An antibody that grips the DUF4279 domain-containing protein from Deinococcus at this site has to satisfy two kinds of chemistry at once. Helices offer small, mostly nonpolar side chains and a tryptophan, while nearby loops carry aspartates and arginines, which are costly to take out of water.

The target sequence is: MTEEAPENGTEPRLRVYLSIRGDFDPLAFSVTVGLSGDWTMRRGEHNPARGVPRCDAWAIEVAERHSYDVEAMVEELLMRLTGHEDRIAATVRAWDLDASLIIVAYWNIEESSSPALGLSTEQMACLARLGAVLDVDLYARCSDCK

The starting antibody Fv is: VH: EVQLQESGPSLVKPSQTLSLTCSVTGDSVTNQPWSWIRKFPGNKLEYMGYIKSDGDTKYHPSLKSRISITRDTSKNQYYLQLNSVTTEDTATYYCASSNDFVWGAGTTVTVSS VL: DIVLTQSPATLSVTPGDSVSLSCRASQSVYKNLHWYQQKSHESPRLLIKYSDERASGIPSRFSGSGSGTDFTLSINSVETEDFGMYFCQQDFLRPSTFGGGTKLEIK

Co-folded model of the target and the binder:
Amino acid sequence: MTEEAPENGTEPRLRVYLSIRGDFDPLAFSVTVGLSGDWTMRRGEHNPARGVPRCDAWAIEVAERHSYDVEAMVEELLMRLTGHEDRIAATVRAWDLDASLIIVAYWNIEESSSPALGLSTEQMACLARLGAVLDVDLYARCSDCK
Amino acid sequence: EVQLQESGPSLVKPSQTLSLTCSVTGDSVTNQPWSWIRKFPGNKLEYMGYIKSDGDTKYHPSLKSRISITRDTSKNQYYLQLNSVTTEDTATYYCASSNDFVWGAGTTVTVSS
Amino acid sequence: DIVLTQSPATLSVTPGDSVSLSCRASQSVYKNLHWYQQKSHESPRLLIKYSDERASGIPSRFSGSGSGTDFTLSINSVETEDFGMYFCQQDFLRPSTFGGGTKLEIK
Repeated sequence: MTEEAPENGTEPRLRVYLSIRGDFDPLAFSVTVGLSGDWTMRRGEHNPARGVPRCDAWAIEVAERHSYDVEAMVEELLMRLTGHEDRIAATVRAWDLDASLIIVAYWNIEESSSPALGLSTEQMACLARLGAVLDVDLYARCSDCK
Repeated sequence: EVQLQESGPSLVKPSQTLSLTCSVTGDSVTNQPWSWIRKFPGNKLEYMGYIKSDGDTKYHPSLKSRISITRDTSKNQYYLQLNSVTTEDTATYYCASSNDFVWGAGTTVTVSS
Repeated sequence: DIVLTQSPATLSVTPGDSVSLSCRASQSVYKNLHWYQQKSHESPRLLIKYSDERASGIPSRFSGSGSGTDFTLSINSVETEDFGMYFCQQDFLRPSTFGGGTKLEIK
């Protein structure tokens, strides 16, 4: 295997997470859907990484790593949801919540293209089943810019 | 620790408006949904409705035309108003937190001439 | 509205008996079903949350089970302090609903 281990600041870097947001108790969400979030946020409570949140949140995350392969990272995330999808979808509807699959990408602007953002038809069907929108946050960097 | 206390009249005449106050300590009235629940003679419980963190309300369909739940964030209180009461509204009224499963002590309201 | 049907309506037992109380929902509430005890002149006390999680300070003789539509509260070796009313509540669909209650009384 010739792959290098990713490290912070090594580009391109990808992070993928499913975010459930709204006015709810994230611990109750975990119990209802039978799956604990990787992280949660409560409205009005200080979060060291994000300040004071304006809504509650529950999330499942594939942690940031050096990769060009969005499809593989999305697959890793969706595999964790196996067996829980219908409960997640039903709870999101019943509690009037917003579900998003979020892809965060950093890459060097001096390259001609970003990572490929292709999803399989099975992955798109899963997002539709969850009632999740796709949201992509792209951050271009420039090594020679000041 | 969340604590709730109901206050208001114990006797209301038919056709009048029932007004109750819930005083909340240990959490902000804006940080979770806050509920009104009543218990009729004969031990039947009815979830009357709640006020969400953003101030929107949800009401039991049978009460929707007569009920109002409001709040005062500066006093950390929320309120029940039930219009046009009848003797069928005689009950013990509770305020409750949805997220902490905590109930107030309850206040018994009799609707009688 | 989700209707919760509790049975039996009344359960007469001798201290030391073990009992089961039933709550059946008209549609799935997953695990969002809670059990309360209410003694005369007191507010409801949470016993079990999310079908099977005992609330803080509740004795181990109380346990809950079930998911979906069928739920059970079990009391092993009833003590004299356990007599009173028992209610189930669902909070999956809002606004929440309650069962009609089961009265646990001394035989």

Residues are numbered sequentially along each chain. At the start, light-chain Tyr30, Asn32, Tyr50, Phe92 and Leu93 meet the target's helices, and heavy-chain Ser53 reaches its loops. All structures and changes in binding described here are computed, not measured.

## Candidate 1

What happens with light-chain N32H/F92Y, in CDR-L1 and CDR-L3? The pair is predicted to be strongly deleterious. In the starting design, Asn32 hydrogen-bonds to target Thr32, while Phe92 lies against target Thr32, Ala90, Thr91 and Ala94 and makes a backbone hydrogen bond to Trp95. The candidate cannot be placed reliably, so its contacts are unknown. A larger ring or an added hydroxyl may crowd this spot.

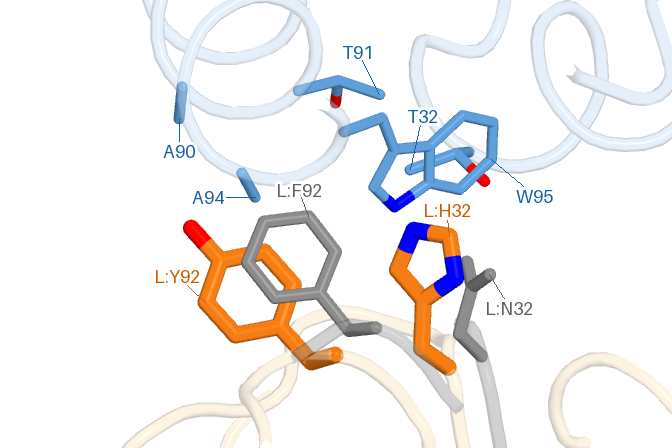
Light-chain N32H/F92Y is laid onto the earlier pose, with old side chains gray, new ones orange, and target Thr32, Ala90, Thr91, Ala94 and Trp95 blue. These views use one predicted model apiece and draw its polar contacts as dashes; the text goes by what most predictions agree on, which may be fewer bonds.

## Candidate 2

How does heavy-chain D100S fare alongside light-chain N32L? This candidate is predicted to bind far worse, and no dependable pose emerges. Asp100, in CDR-H3, has no steady target contact to lose. Leucine resembles Asn32 in size but cannot supply a side-chain hydrogen bond to target Thr32, a plausible cost that this pair does not isolate.

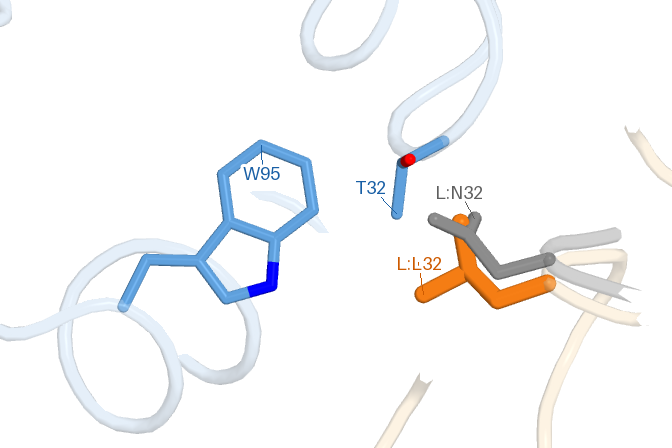
Light-chain N32L is overlaid on the earlier pose beside target Thr32 and Trp95.

## Candidate 3

What if light-chain K31M/D91S removes two charges? The change is predicted to be beneficial, and both edits enter the working design. Lys31 in CDR-L1 has no lasting partner, whereas methionine rests against target Val31, a good chemical match for its flexible, nonpolar chain. Light-chain position 91 only grazes target Trp95 before and after. The new packing may explain the gain, though removing the aspartate could also matter.

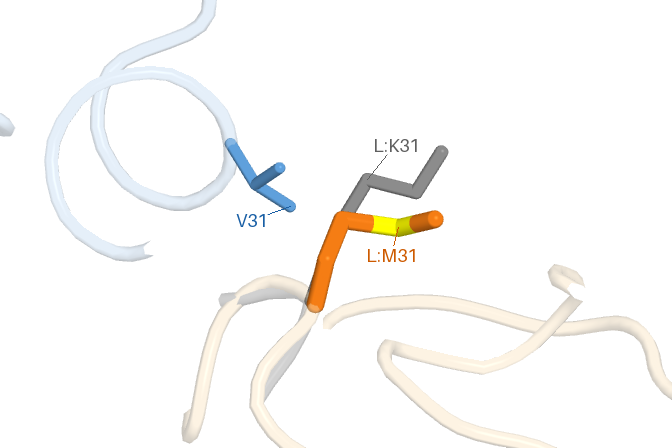
Light-chain K31M is shown with target Val31.

## Candidate 4

What comes of heavy-chain N31Q/S53H, in CDR-H1 and CDR-H2? These edits are predicted to be harmful. Ser53 hydrogen-bonds to target Asp23 through both backbone and side chain. Histidine keeps a hydrogen bond and lies against target Asp23 and Arg43, but loses the backbone bond. Gln31 brushes target Arg43, where asparagine also brushes Gly44. Heavy-chain Thr30 gains a backbone bond to that arginine, apparently too little to compensate, so compact serine may simply fit better.

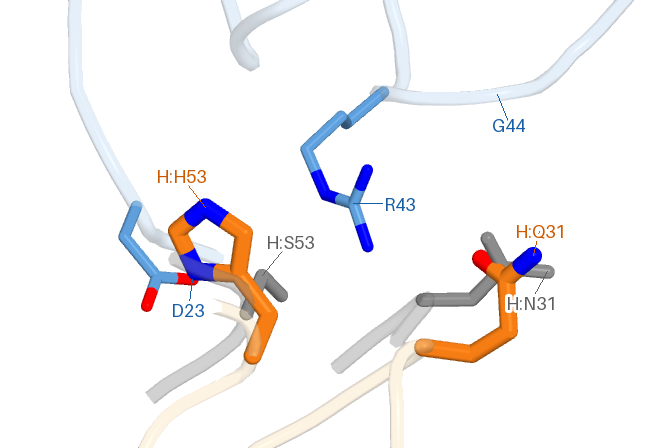
Heavy-chain N31Q/S53H appears with target Asp23, Arg43 and Gly44.

## Candidate 5

Does binding change with heavy-chain N99F and light-chain P95L, one in each CDR3? The candidate is predicted to bind better and becomes the working design. Asn99 hardly reaches target Asp25 and Arg42, but phenylalanine packs against both and against Phe24. Even charged residues offer carbon surface to a ring, which may be the benefit here. Heavy-chain Asn31 also gains a backbone hydrogen bond to target Arg42, and heavy-chain Asp54 no longer sits near the like charge of target Asp23. Light-chain position 95 makes no steady contact in either form.

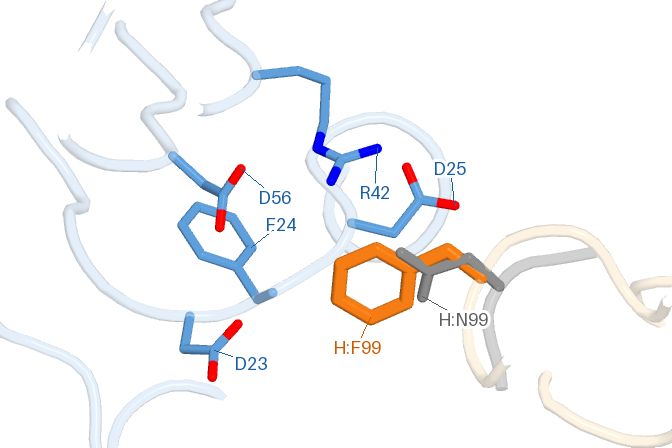
Heavy-chain N99F is drawn among target Asp23, Phe24, Asp25, Arg42 and Asp56.

## Candidate 6

Where does light-chain M31N/Y50K lead? It is predicted to be deleterious. Asn31 still meets target Val31, and Lys50 in CDR-L2 covers target Ala28 and Val31 as tyrosine does, so the contacts alone do not explain the loss. Polar and charged groups probably gain little for shedding water against this nonpolar patch.

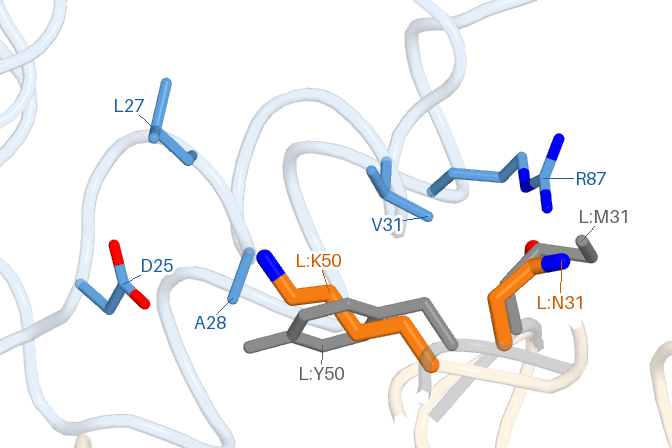
Light-chain M31N/Y50K is shown near target Asp25, Leu27, Ala28, Val31 and Arg87.

## Candidate 7

What do the two arginines of heavy-chain Q32R/F99R bring? The pair is predicted to be roughly neutral, and the working design stays unchanged. Arg99 forms salt bridges with target Asp23 and Asp56, hydrogen-bonds to the Phe24 backbone, and retains packing with Phe24 and Asp25. However, target Arg42 loses both the phenylalanine ring and its bond to heavy-chain Asn31. Heavy-chain position 32 trades a faint touch on target Arg42 for one on Asp23. Gains and losses seem to cancel.

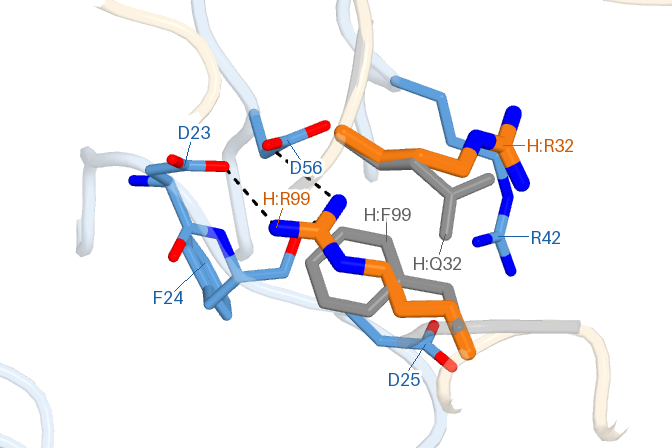
Heavy-chain Q32R/F99R appears with target Asp23, Phe24, Asp25, Arg42 and Asp56.

## Candidate 8

How does light-chain Y50L/L93F compare? It is predicted to be helpful, and both edits are carried forward. Leu50 covers the same target Ala28 and Val31 as tyrosine, while Phe93 in CDR-L3 gives up leucine's marginal contact with target Ala94. No new contact accounts for the gain, although an aliphatic side chain may suit the small alanine and valine patch better.

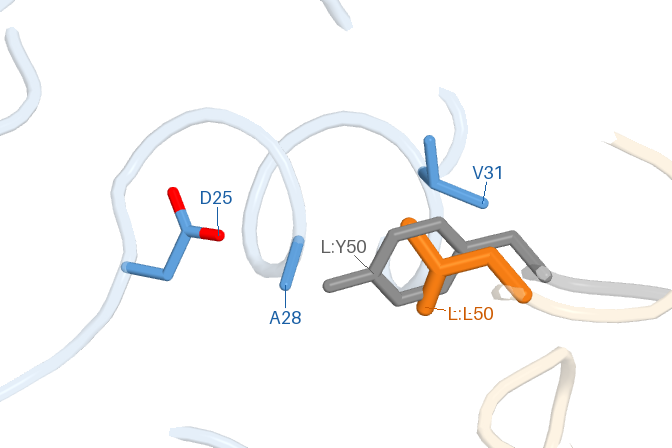
Light-chain Y50L is drawn beside target Asp25, Ala28 and Val31.

## Candidate 9

What follows when heavy-chain Q32Y/K52Y adds tyrosines to CDR-H1 and CDR-H2? The candidate is predicted to bind much worse. Gln32 lightly touches target Asp23 and Arg42, and Lys52 skims target Asp23 and Asp96. With the tyrosines, the antibody adopts a different pose: Tyr32 grazes target Ser36, while Tyr52 hydrogen-bonds to target Ser30 and the Gly37 backbone and leans on Gly37 and Thr40. The rings may not fit the original arrangement.

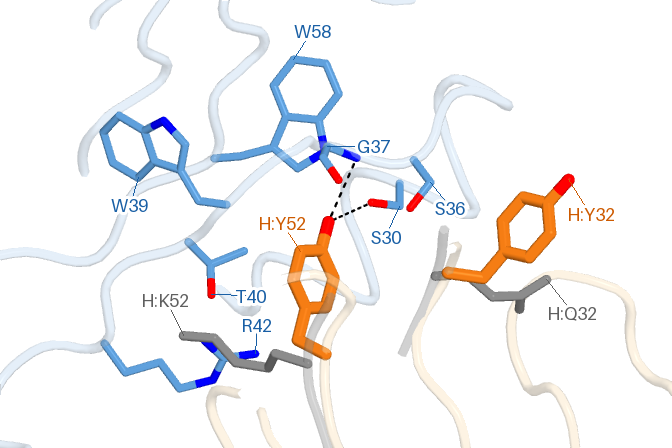
Heavy-chain Q32Y/K52Y is shown near target Ser30, Ser36, Gly37 and Thr40, with the old binder laid onto the new pose.

## Candidate 10

What is the effect of heavy-chain P33R/F99N? The combination is predicted to be harmful. Pro33 in CDR-H1 rests on target Asp23, and arginine replaces that contact with a salt bridge and a hydrogen bond to the aspartate's backbone. Meanwhile, Asn99 surrenders the ring's packing on target Phe24, Asp25 and Arg42, only brushing the last two. That loss may outweigh the new charge pair.

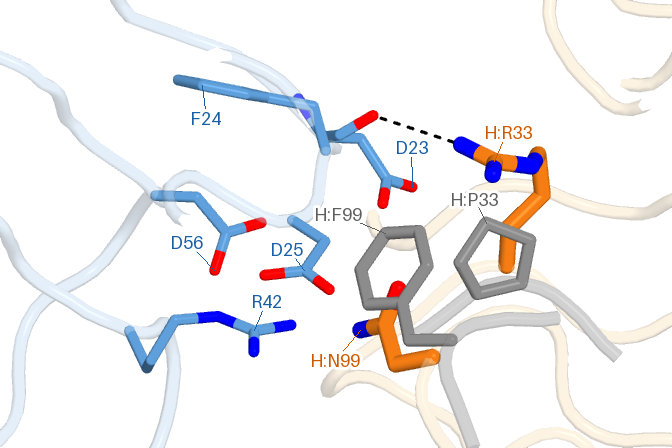
Heavy-chain P33R/F99N appears among target Asp23, Phe24, Asp25, Arg42 and Asp56.

## Candidate 11

How do heavy-chain F99I and light-chain R94W perform together? They are predicted to be highly deleterious. The pose shifts, taking Ile99 from the phenylalanine's site to target Ser30, Val31, Gly34 and Ser36. Arg94 in CDR-L3 lies against target Trp95, but tryptophan instead meets target Leu27 and makes a backbone hydrogen bond to Asp25. Light-chain Leu50 also loses target Val31. Hydrophobic side chains apparently need the appropriate shape too, though either edit could drive the shift.

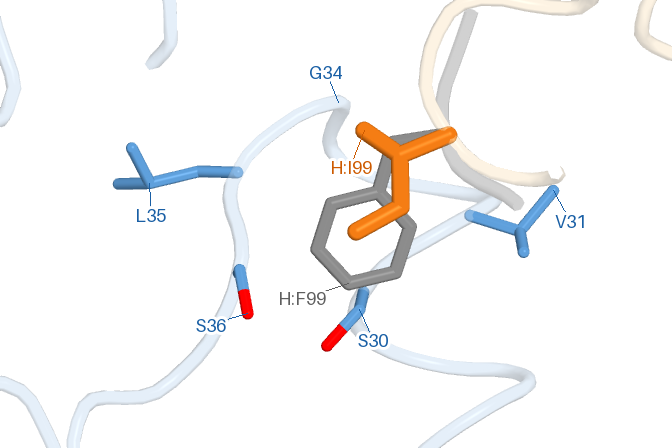
Heavy-chain F99I is shown with target Ser30, Val31, Gly34, Leu35 and Ser36, with the old binder superimposed on the new pose.

## Candidate 12

What about heavy-chain K52S with light-chain M31D? This version is predicted to bind far worse, with no trustworthy pose. Aspartate would put a charge where Met31 covers target Val31, and serine removes a positive charge from the fringe of target Asp23 and Asp96. Either could contribute.

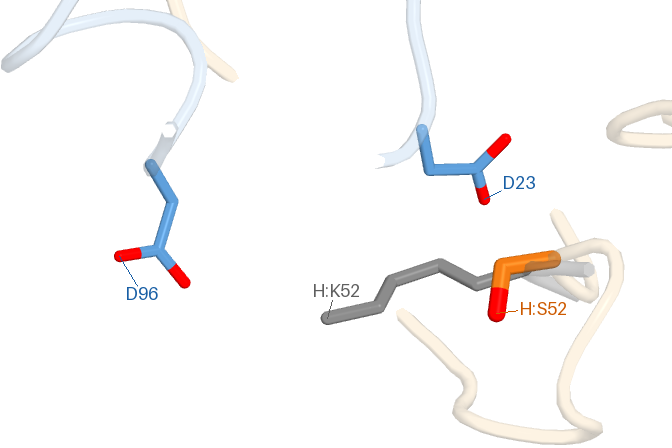
Heavy-chain K52S is laid onto the earlier pose near target Asp23 and Asp96.

## Candidate 13

Which way do heavy-chain S53E and light-chain F92W move the design? They are predicted to be very harmful, and the complex cannot be modelled with confidence. Glutamate would bring a like charge to target Asp23, the hydrogen-bond partner of Ser53. Tryptophan may be too large for the place Phe92 occupies among target Thr32, Ala90, Thr91, Ala94 and Trp95.

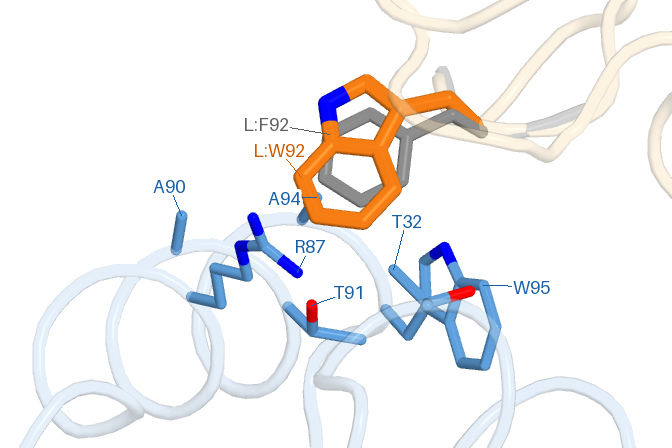
Light-chain F92W is overlaid on the earlier pose with target Thr32, Arg87, Ala90, Thr91, Ala94 and Trp95.

## Candidate 14

What results from heavy-chain N31F and light-chain Y30D, one in each CDR1? The pair is predicted to be severely deleterious. Phe31 turns asparagine's glancing contacts into packing on target Arg43 and Gly44. Asp30 keeps tyrosine's contact with target Thr32 and replaces its packing on Arg87 with a salt bridge. These contacts look favorable and do not explain the drop, though an exposed salt bridge may be poor compensation for an aromatic ring.

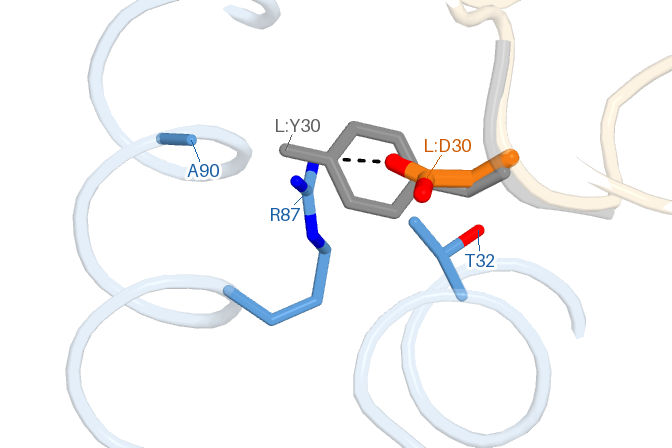
Light-chain Y30D is drawn with target Thr32, Arg87 and Ala90.

## What the target wants

The best design overall is candidate 8, which carries heavy-chain N99F and light-chain K31M/Y50L/D91S/L93F/P95L. It has a confidently modelled interface and is predicted to bind far better than the start.

Its sequence is: VH: EVQLQESGPSLVKPSQTLSLTCSVTGDSVTNQPWSWIRKFPGNKLEYMGYIKSDGDTKYHPSLKSRISITRDTSKNQYYLQLNSVTTEDTATYYCASSFDFVWGAGTTVTVSS VL: DIVLTQSPATLSVTPGDSVSLSCRASQSVYMNLHWYQQKSHESPRLLIKLSDERASGIPSRFSGSGSGTDFTLSINSVETEDFGMYFCQQSFFRLSTFGGGTKLEIK

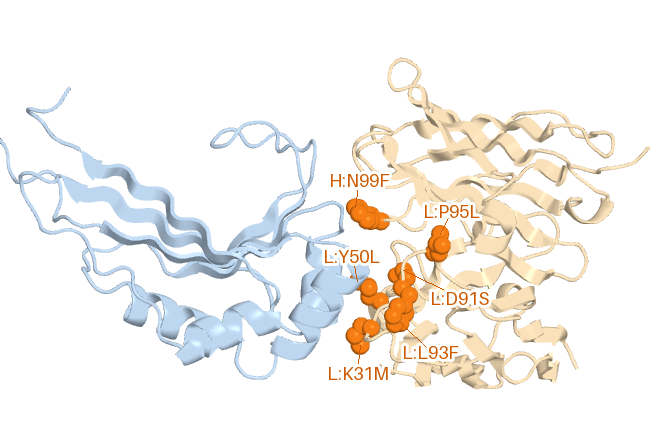
The whole final complex shows the target in pale blue, the binder in pale orange, and side chains that differ from the start as orange spheres.

Along the helices, the predictions favor nonpolar light-chain Met31 and Leu50 over target Val31 and, for the leucine, Ala28. They also favor keeping light-chain Asn32 bonded to target Thr32, light-chain Tyr30 against target Arg87, and light-chain Phe92 and Arg94 against target Trp95.

At the loops, they favor small heavy-chain residues beside target Asp23, with Ser53 hydrogen-bonding and Pro33 packing. Heavy-chain Phe99 spans target Phe24, Asp25 and Arg42, and arginine is a possible alternative there.

Because the edits come in pairs, preferences at single positions remain inferences. With that caution, the predictions argue against polar or charged groups over target Val31, larger rings at light-chain position 92, tyrosines at heavy-chain positions 32 and 52, and assuming that a new salt bridge improves on the packing it replaces.